Design review of a minibinder against a Cupriavidus DNA-invertase

The target is the putative DNA-invertase from lambdoid prophage Rac, from Cupriavidus.

Target sequence: MPTHIYTNQAGNLGEFETECVKLDAEGFVVDFGLAWWERVPIAMPALERPRMQQMLRRLRPGDTVVTFHLRNLGASLREVLGTVARLRTLGVRLLCIEAGNADLTVTDSPVCRALEAANALEQSTRSARMKASAEQAAQRGARLGRRPALPQGTQDDVREALRQGTSVSELARRLQVSRQTIMRIRDAQR

Starting binder sequence: MSEKEIKQLAKALKAIFKISPSLTGERFERDMKEGAKIEDPELRKKYDEGRKKLLEFLEEIEKRKQ

Folding the sequences together gives this model.
Amino acid sequence: MPTHIYTNQAGNLGEFETECVKLDAEGFVVDFGLAWWERVPIAMPALERPRMQQMLRRLRPGDTVVTFHLRNLGASLREVLGTVARLRTLGVRLLCIEAGNADLTVTDSPVCRALEAANALEQSTRSARMKASAEQAAQRGARLGRRPALPQGTQDDVREALRQGTSVSELARRLQVSRQTIMRIRDAQR
Amino acid sequence: MSEKEIKQLAKALKAIFKISPSLTGERFERDMKEGAKIEDPELRKKYDEGRKKLLEFLEEIEKRKQ
């Protein structure tokens, strides 16, 4: 069964050779014909990355994908789980070395349950943080007679929620701010 | 769980903390402080329960490594 290597930690051959040394130390022999390496910005979703897309087109049921870091699969737990889900639907195994060579496609394994629980906690924590900040800003606006901007950290949380698929309308409703406010935050650092 | 699975899970949890800053030690302490400031009781309850569940899960894993 073919074994593919994927990394988003190598933008040139020298960097990829460094990754190969690490992989060899873990017992994985790299076949350059099945090696997919790149270094694209984390703002680009993992499933849109050029080398990731090329690998996905070459994968067949029964293949194995090996990666060293969870961050190769996404910039957040939600994105990582999305990438894992895509690979699972292709019928491949996904081994992550930093996760102890655990197969991330096994849905009921303790590792997958930990990933899902951590993602759920991160989502609820972000929601609670954003709501608390919006309430504090509304309270300050009522005292000052004008609406203050949301803190930068809260704006970052809003952008992350949007990137992960929460709608502008849902965030506006949840935070009790206008849709225009959410859209301004979305567009300010795109 | 086998000893192999326990070791895999421990490594997986460390990897999860690297990708999720809100679950790291420094970020975790800051978020605990901000969570204590949440005045909406339903949101505060959800926040506290989520953090408690994750901490209990981490503690259980550490016990099984011994």
């Amino acid at each position: 069964m073919p074994t593919h290597i994927y990394t988003n930690q190598a933008g040139n051959l020298g960097e990829f050779e460094t990754e190969c040394v690490k992989l060899d130390a873990e017992g994985f022999v790299v076949d350059f014909g099945l090696a997919w390496w790149e270094r694209v910005p984390i703002a680009m979703p993992a499933l849109e990355r050029p080398r990731m897309q090329q690998m996905l087109r070459r994968l067949r049921p029964g293949d194995t994908v090996v990666t060293f870091h969870l961050r190769n699969l996404g910039a957040s737990l939600r994105e990582v789980l999305g990438t894992v889900a895509r690979l699972r639907t292709l019928g491949v195994r996904l081994l992550c070395i930093e996760a102890g060579n655990a197969d991330l496609t096994v849905t009921d394994s303790p590792v997958c349950r930990a990933l899902e629980a951590a993602n759920a906690l991160e989502q609820s924590t972000r929601s609670a943080r954003m709501k608390a900040s919006a309430e504090q800003a509304a309270q300050r606006g009522a005292r000052l007679g004008r609406r203050p901007a949301l803190p930068q950290g809260t704006q970052d949380d809003v952008r992350e929620a949007l990137r992960q698929g929460t709608s502008v309308s849902e965030l506006a409703r949840r935070l009790q701010v206008s849709r225009q406010t959410i859209m301004r935050i979305r567009d300010a650092q795109r | 769980m086998s000893e192999k699975e326990i070791k895999q899970l421990a490594k997986a949890l460390k990897a999860i903390f690297k990708i999720s800053p809100s679950l790291t030690g420094e970020r975790f302490e800051r978020d605990m402080k901000e969570g204590a400031k949440i005045e909406d009781p339903e949101l505060r309850k959800k926040y506290d329960e989520g953090r408690k569940k994750l901490l209990e899960f981490l503690e259980e894993i550490e016990k099984r490594k011994q």

All structures here are modeled, and every binding outcome is a prediction from those models rather than a measurement.

The first trial makes Y47F in the binder's third helix, where Tyr47 only grazes the target's Thr125. Bearing this substitution, the binder is predicted to bind much more strongly. Phe47 rests against the target's Leu121 and Thr125, and binder Ser22 gains a hydrogen bond to target Glu122. Removing the hydroxyl probably suits the nonpolar surface around Leu121. This design becomes the parent, the best so far, on which further changes are made.

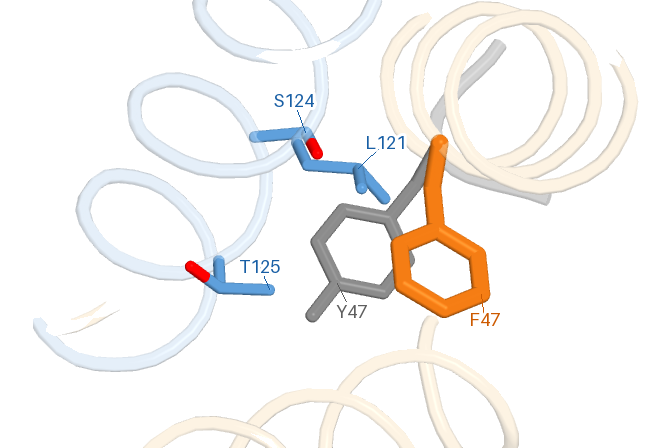
Y47F near the target's Leu121, Ser124 and Thr125, with the old side chain gray, the new one orange and target residues blue. Each close-up shows one of several predicted models, with close polar atoms joined by dashes; only those that persist from model to model count as bonds in the text.

L13F alters the first helix, where Leu13 brushes the target's Ala114. Here the change raises predicted binding. Phe13 settles onto Ala114, and binder Ile16 reaches target Ala118. The larger ring plausibly fills space left by the small alanine. L13F is carried forward.

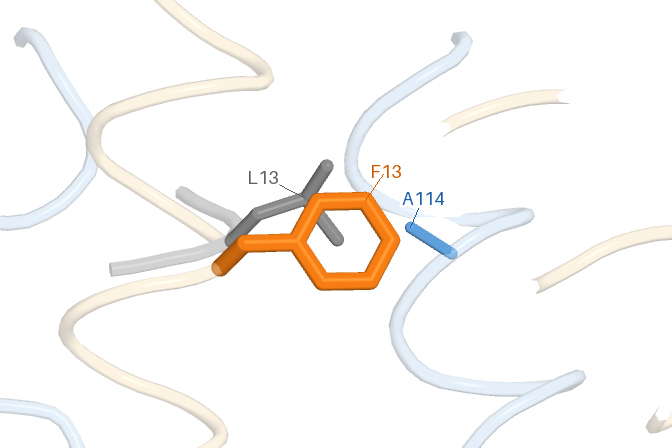
L13F beside the target's Ala114.

K46E reverses the charge of third-helix Lys46, which lies against the target's Ala120 and Ser124. It makes modeled binding much weaker. Glu46 finds no stable partner, and the Ser22 hydrogen bond and the contact between Phe47 and Thr125 both disappear. These wider losses may matter more than the charge itself. The parent stays.

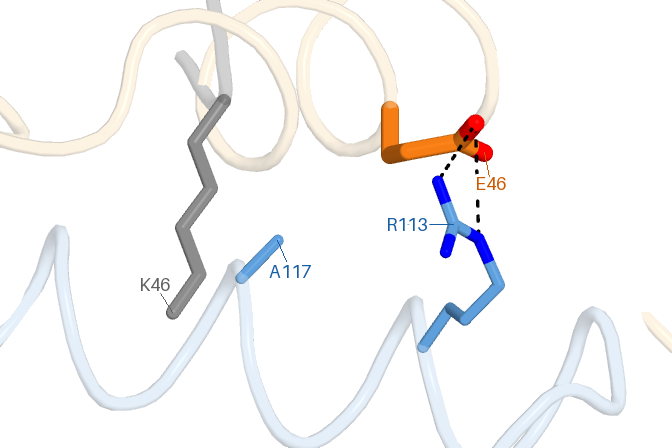
K46E, with the old binder overlaid on the new pose and the target's Arg113 and Ala117 shown.

I38V shortens Ile38, a loop residue resting on the target's Ala128. Following this change, predicted binding is sharply reduced. Val38 makes a backbone hydrogen bond to target Gln136 but leaves Ala128, and binder Phe28 trades Leu121 for Thr125. Isoleucine's extra carbon may help seat the loop. The change is dropped.

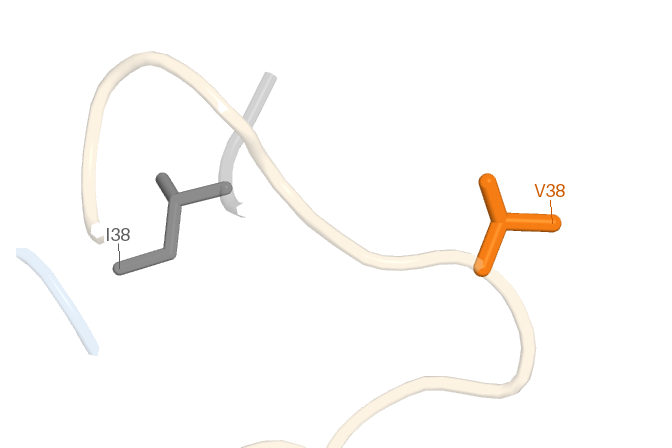
I38V, with the old binder overlaid on the new pose and no target residue near enough to draw.

Q8L replaces first-helix Gln8, which hydrogen-bonds to the backbone of the target's Gly100 and lies against Gly100 and Ala102. With this substitution, the binder is expected to bind far less strongly. Leu8 keeps only the nonpolar contact with Gly100. Its side chain cannot hydrogen-bond to the exposed backbone, which likely explains the loss. Gln8 is retained.

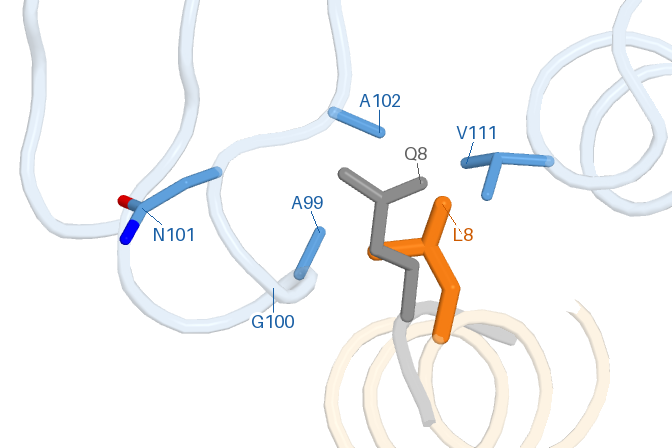
Q8L beside the target's Ala99 through Ala102 and Val111.

A15H+G50W enlarges two small residues: Ala15 in the first helix sits against the target's Leu70 and Glu98, while Gly50 in the third skims Ala117 and Ala120. Here the pair greatly lowers predicted binding. The model cannot place the binder reliably, so its new contacts are unknown. Crowding is plausible, but neither change can be blamed individually, and neither is kept.

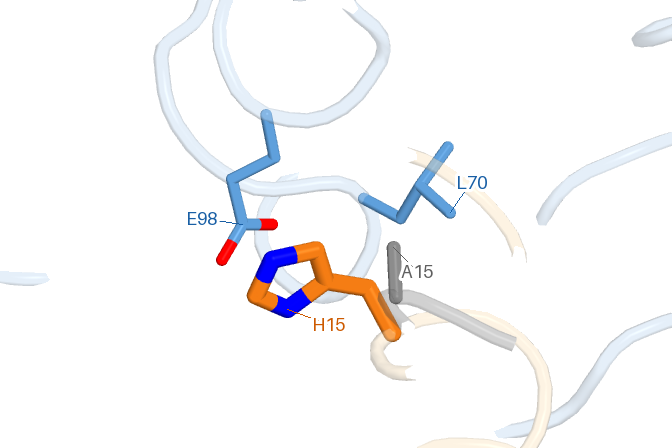
A15H, one change of the pair, near the target's Leu70 and Glu98.

I16V trims first-helix Ile16, which nestles among the target's Leu77, Ala114, Leu115 and Ala118. It makes computed binding much weaker. Val16 reaches only Leu77, suggesting that valine is too short to span this hydrophobic patch. The parent keeps Ile16.

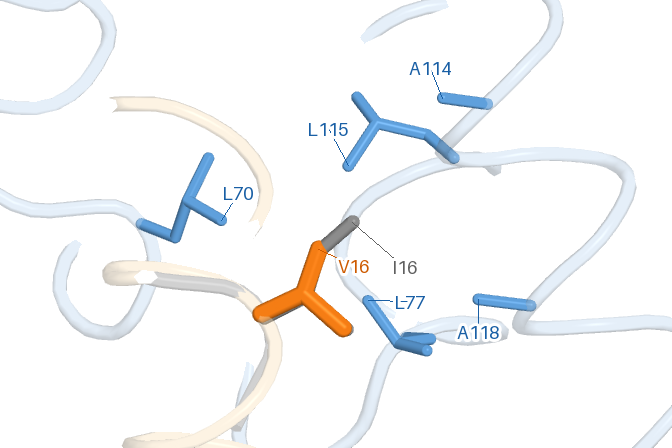
I16V among the target's Leu70, Leu77, Ala114, Leu115 and Ala118.

R51M removes the charge of third-helix Arg51, which has only a glancing contact with the target's Leu121. Following the change, predicted binding falls steeply. Met51 has no lasting target contact, and the salt bridge from binder Asp40 to target Lys131 is lost. The old residue's slight contact does not explain so large an effect. Arg51 stays.

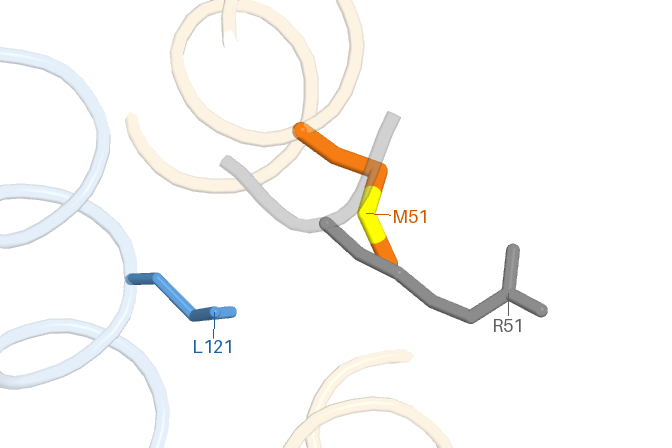
R51M near the target's Leu121.

A12R puts a long, charged side chain in the first helix, where Ala12 meets the target's Val111. Bearing it, the binder is predicted to bind much less strongly. The pose shifts, Arg12 finds no consistent partner, and Gln8 loses its hydrogen bond. The site probably lacks room for arginine. The change is discarded.

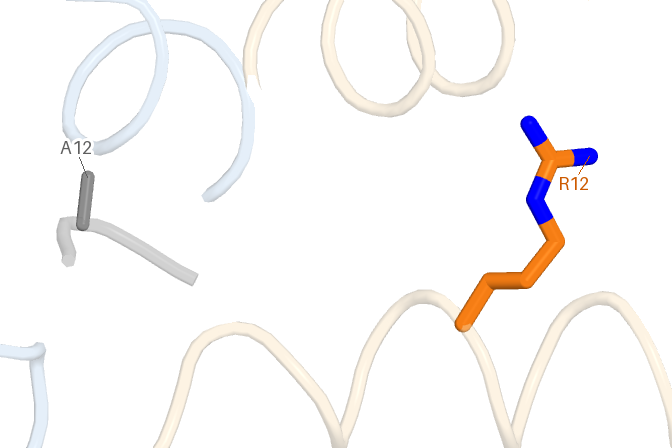
A12R, with the old binder overlaid on the new pose and no target residue within drawing range.

K53E reverses the charge of third-helix Lys53, which touches the target's Ala117 and sits near its positively charged Arg113. Here the change raises modeled binding. Glu53 keeps the Ala117 contact and forms a salt bridge with Arg113, while binder Leu54 picks up Leu121. Turning repulsion into attraction is the likely benefit. K53E joins the parent.

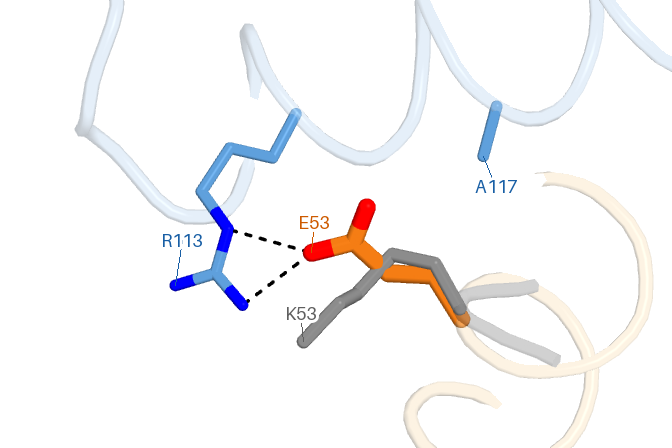
K53E beside the target's Arg113 and Ala117.

A12F returns to Ala12, still against the target's Val111, with an aromatic ring. It makes predicted binding far weaker. Phe12 touches the target's Ala99, Val111, Ala114 and Leu115, but binder Met1 and Leu9 leave Pro110, and Ile16 leaves Ala114. As with arginine, bulk seems to unseat neighboring residues, outweighing what the side chain gains. Ala12 remains.

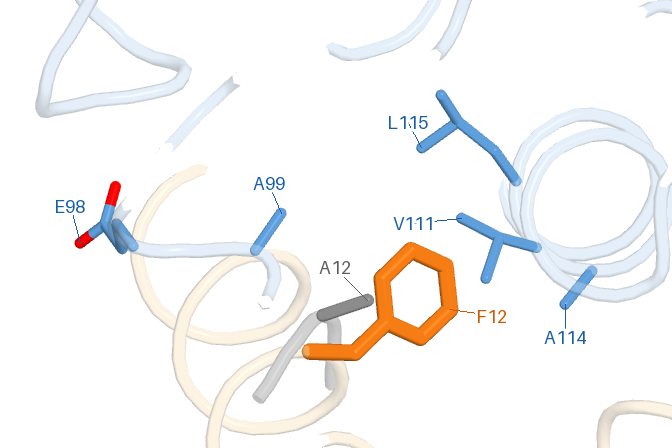
A12F among the target's Glu98, Ala99, Val111, Ala114 and Leu115.

R51F offers a ring in place of Arg51, at the fringe of the target's Leu121. Following this change, computed binding is greatly reduced. Phe51 makes the same marginal contact, so the contacts give no explanation. Since methionine also fares poorly, arginine may support the binder's own structure. The parent is unchanged.

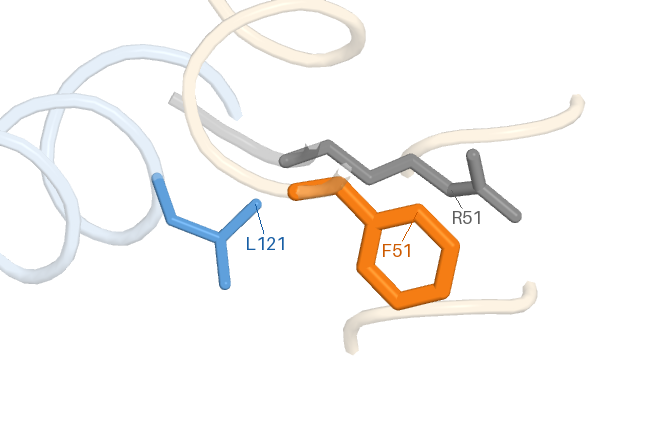
R51F near the target's Leu121.

I19L+F57L changes two helices at once. Ile19, in the first, contacts the target's Leu70, Ala75, Ser76 and Leu77, and Phe57, in the third, covers Pro110, Arg113 and Ala114. Bearing both substitutions, the binder is expected to bind more strongly. Leu19 now meets Arg71, Ser76 and Leu77, while Leu57 keeps the ring's partners. Binder Phe28 regains Leu121, although Asp31 loses its salt bridge to target Arg129. The nonpolar surfaces may fit together better, but neither change can be credited alone. Both are carried forward.

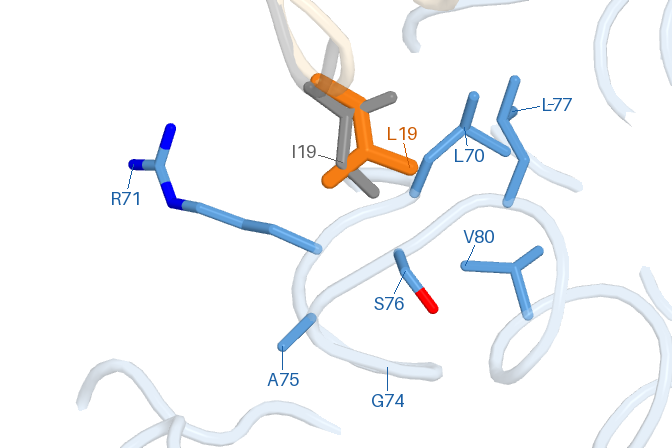
I19L, one change of the pair, near the target's Leu70, Arg71, Ala75, Ser76 and Leu77.

L9M puts a more flexible side chain in the first helix, where Leu9 rests on the target's Pro110. Here the change lowers predicted binding substantially. Met9 reaches both Pro110 and Val111, yet binder Glu5 loses Pro110, Phe47 loses Thr125 and Leu54 loses Leu121. The local gain may come at the cost of the third helix's seating. Leu9 stays.

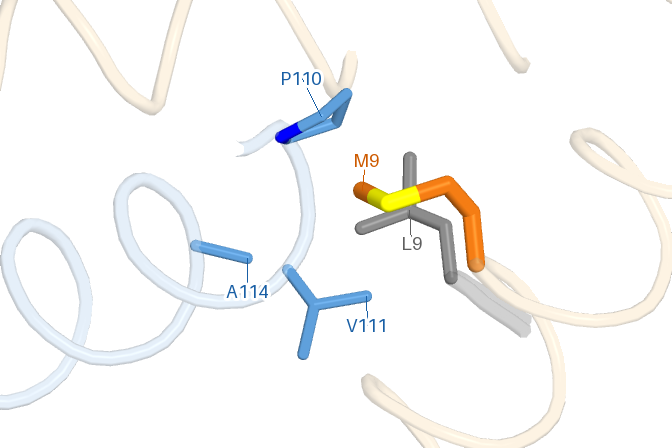
L9M beside the target's Pro110, Val111 and Ala114.

Q8Y revisits Gln8, with its hydrogen bond to the target's Gly100 and its contact with Ala102. It makes modeled binding much weaker. Tyr8 lies against Gly100 but, like leucine, loses both the bond and Ala102. Glutamine's reach and amide geometry seem to matter more than simply having a polar group. The change is not kept.

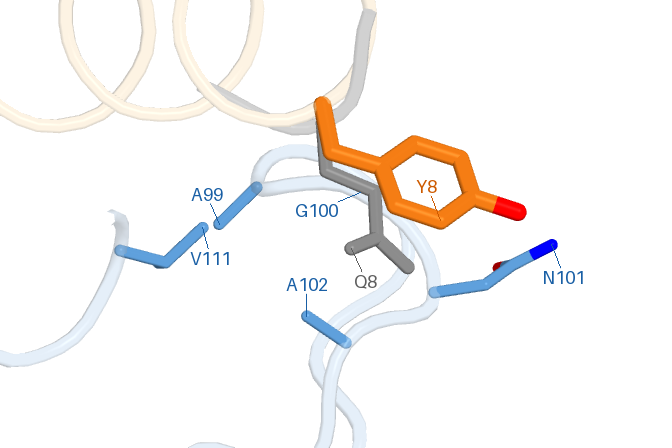
Q8Y beside the target's Ala99 through Ala102 and Val111.

I16V is tried on the updated parent, where Ile16 contacts the target's Leu77, Ala114 and Leu115. Following the change, predicted binding is again sharply reduced. Val16 retains only Leu77, and binder Leu9, Ala12 and Ser20 lose contacts too. The repeat supports the idea that this patch needs isoleucine's length, and Ile16 remains.

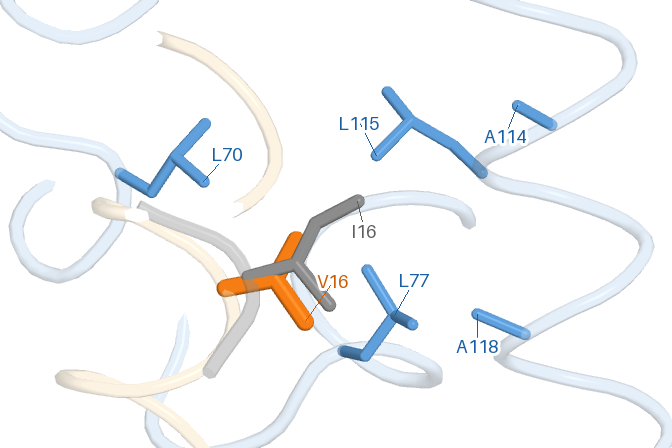
I16V in the updated parent, among the target's Leu70, Leu77, Ala114, Leu115 and Ala118.

K46E is also retested, with Lys46 still against the target's Ala120 and Ser124. Bearing this substitution, the binder is predicted to bind with about the same strength. Glu46 now preserves both contacts. The earlier penalty therefore seems to depend on the surrounding design rather than on a strict need for positive charge. The parent stands.

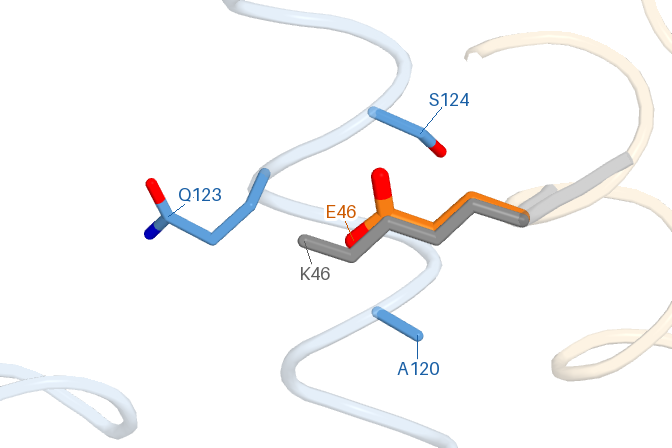
K46E beside the target's Ala120, Gln123 and Ser124.

The best design is that parent, L13F+I19L+Y47F+K53E+F57L. It has a confidently modeled interface and is predicted to bind much more strongly than the starting binder.

Final binder sequence: MSEKEIKQLAKAFKAIFKLSPSLTGERFERDMKEGAKIEDPELRKKFDEGRKELLELLEEIEKRKQ

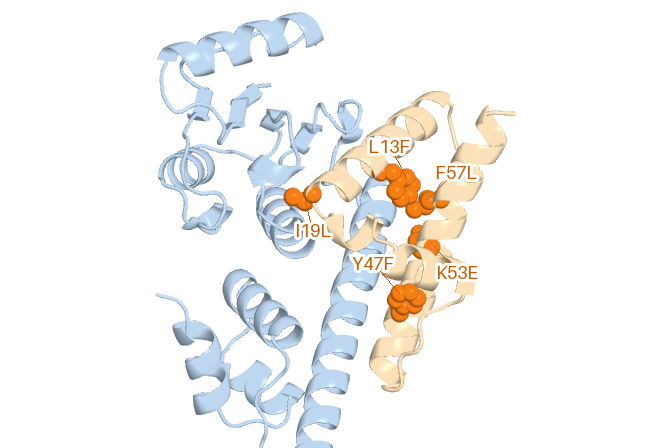
The final complex, with the target pale blue, the binder pale orange and side chains that differ from the start as orange spheres.

For this target, the predictions favor closely fitted nonpolar side chains along its helical surface from Pro110 to Ala128 and around Leu77. On the binder, that means phenylalanine at 13 against Ala114 and at 47 against Leu121 and Thr125, isoleucine at 16 and 38, leucine at 9, and a small alanine at 12. Leucines at 19 and 57 are favored as a pair.

The predictions also favor glutamine at binder position 8 for the target's Gly100 backbone and glutamate at 53 for its Arg113. The final model further pairs binder Lys18 with Glu98, Asp40 with Lys131, and Ser20 and Ser22 with Glu122, though no trial changes those residues. The models argue against bulk at 12, valine at 16 or 38, hydrophobic replacements for Gln8 or Arg51, and enlarging 15 and 50 together, while glutamate at 46 offers no gain. They also warn against judging a side chain by its own contacts, since a better-connected residue can loosen the interface around it.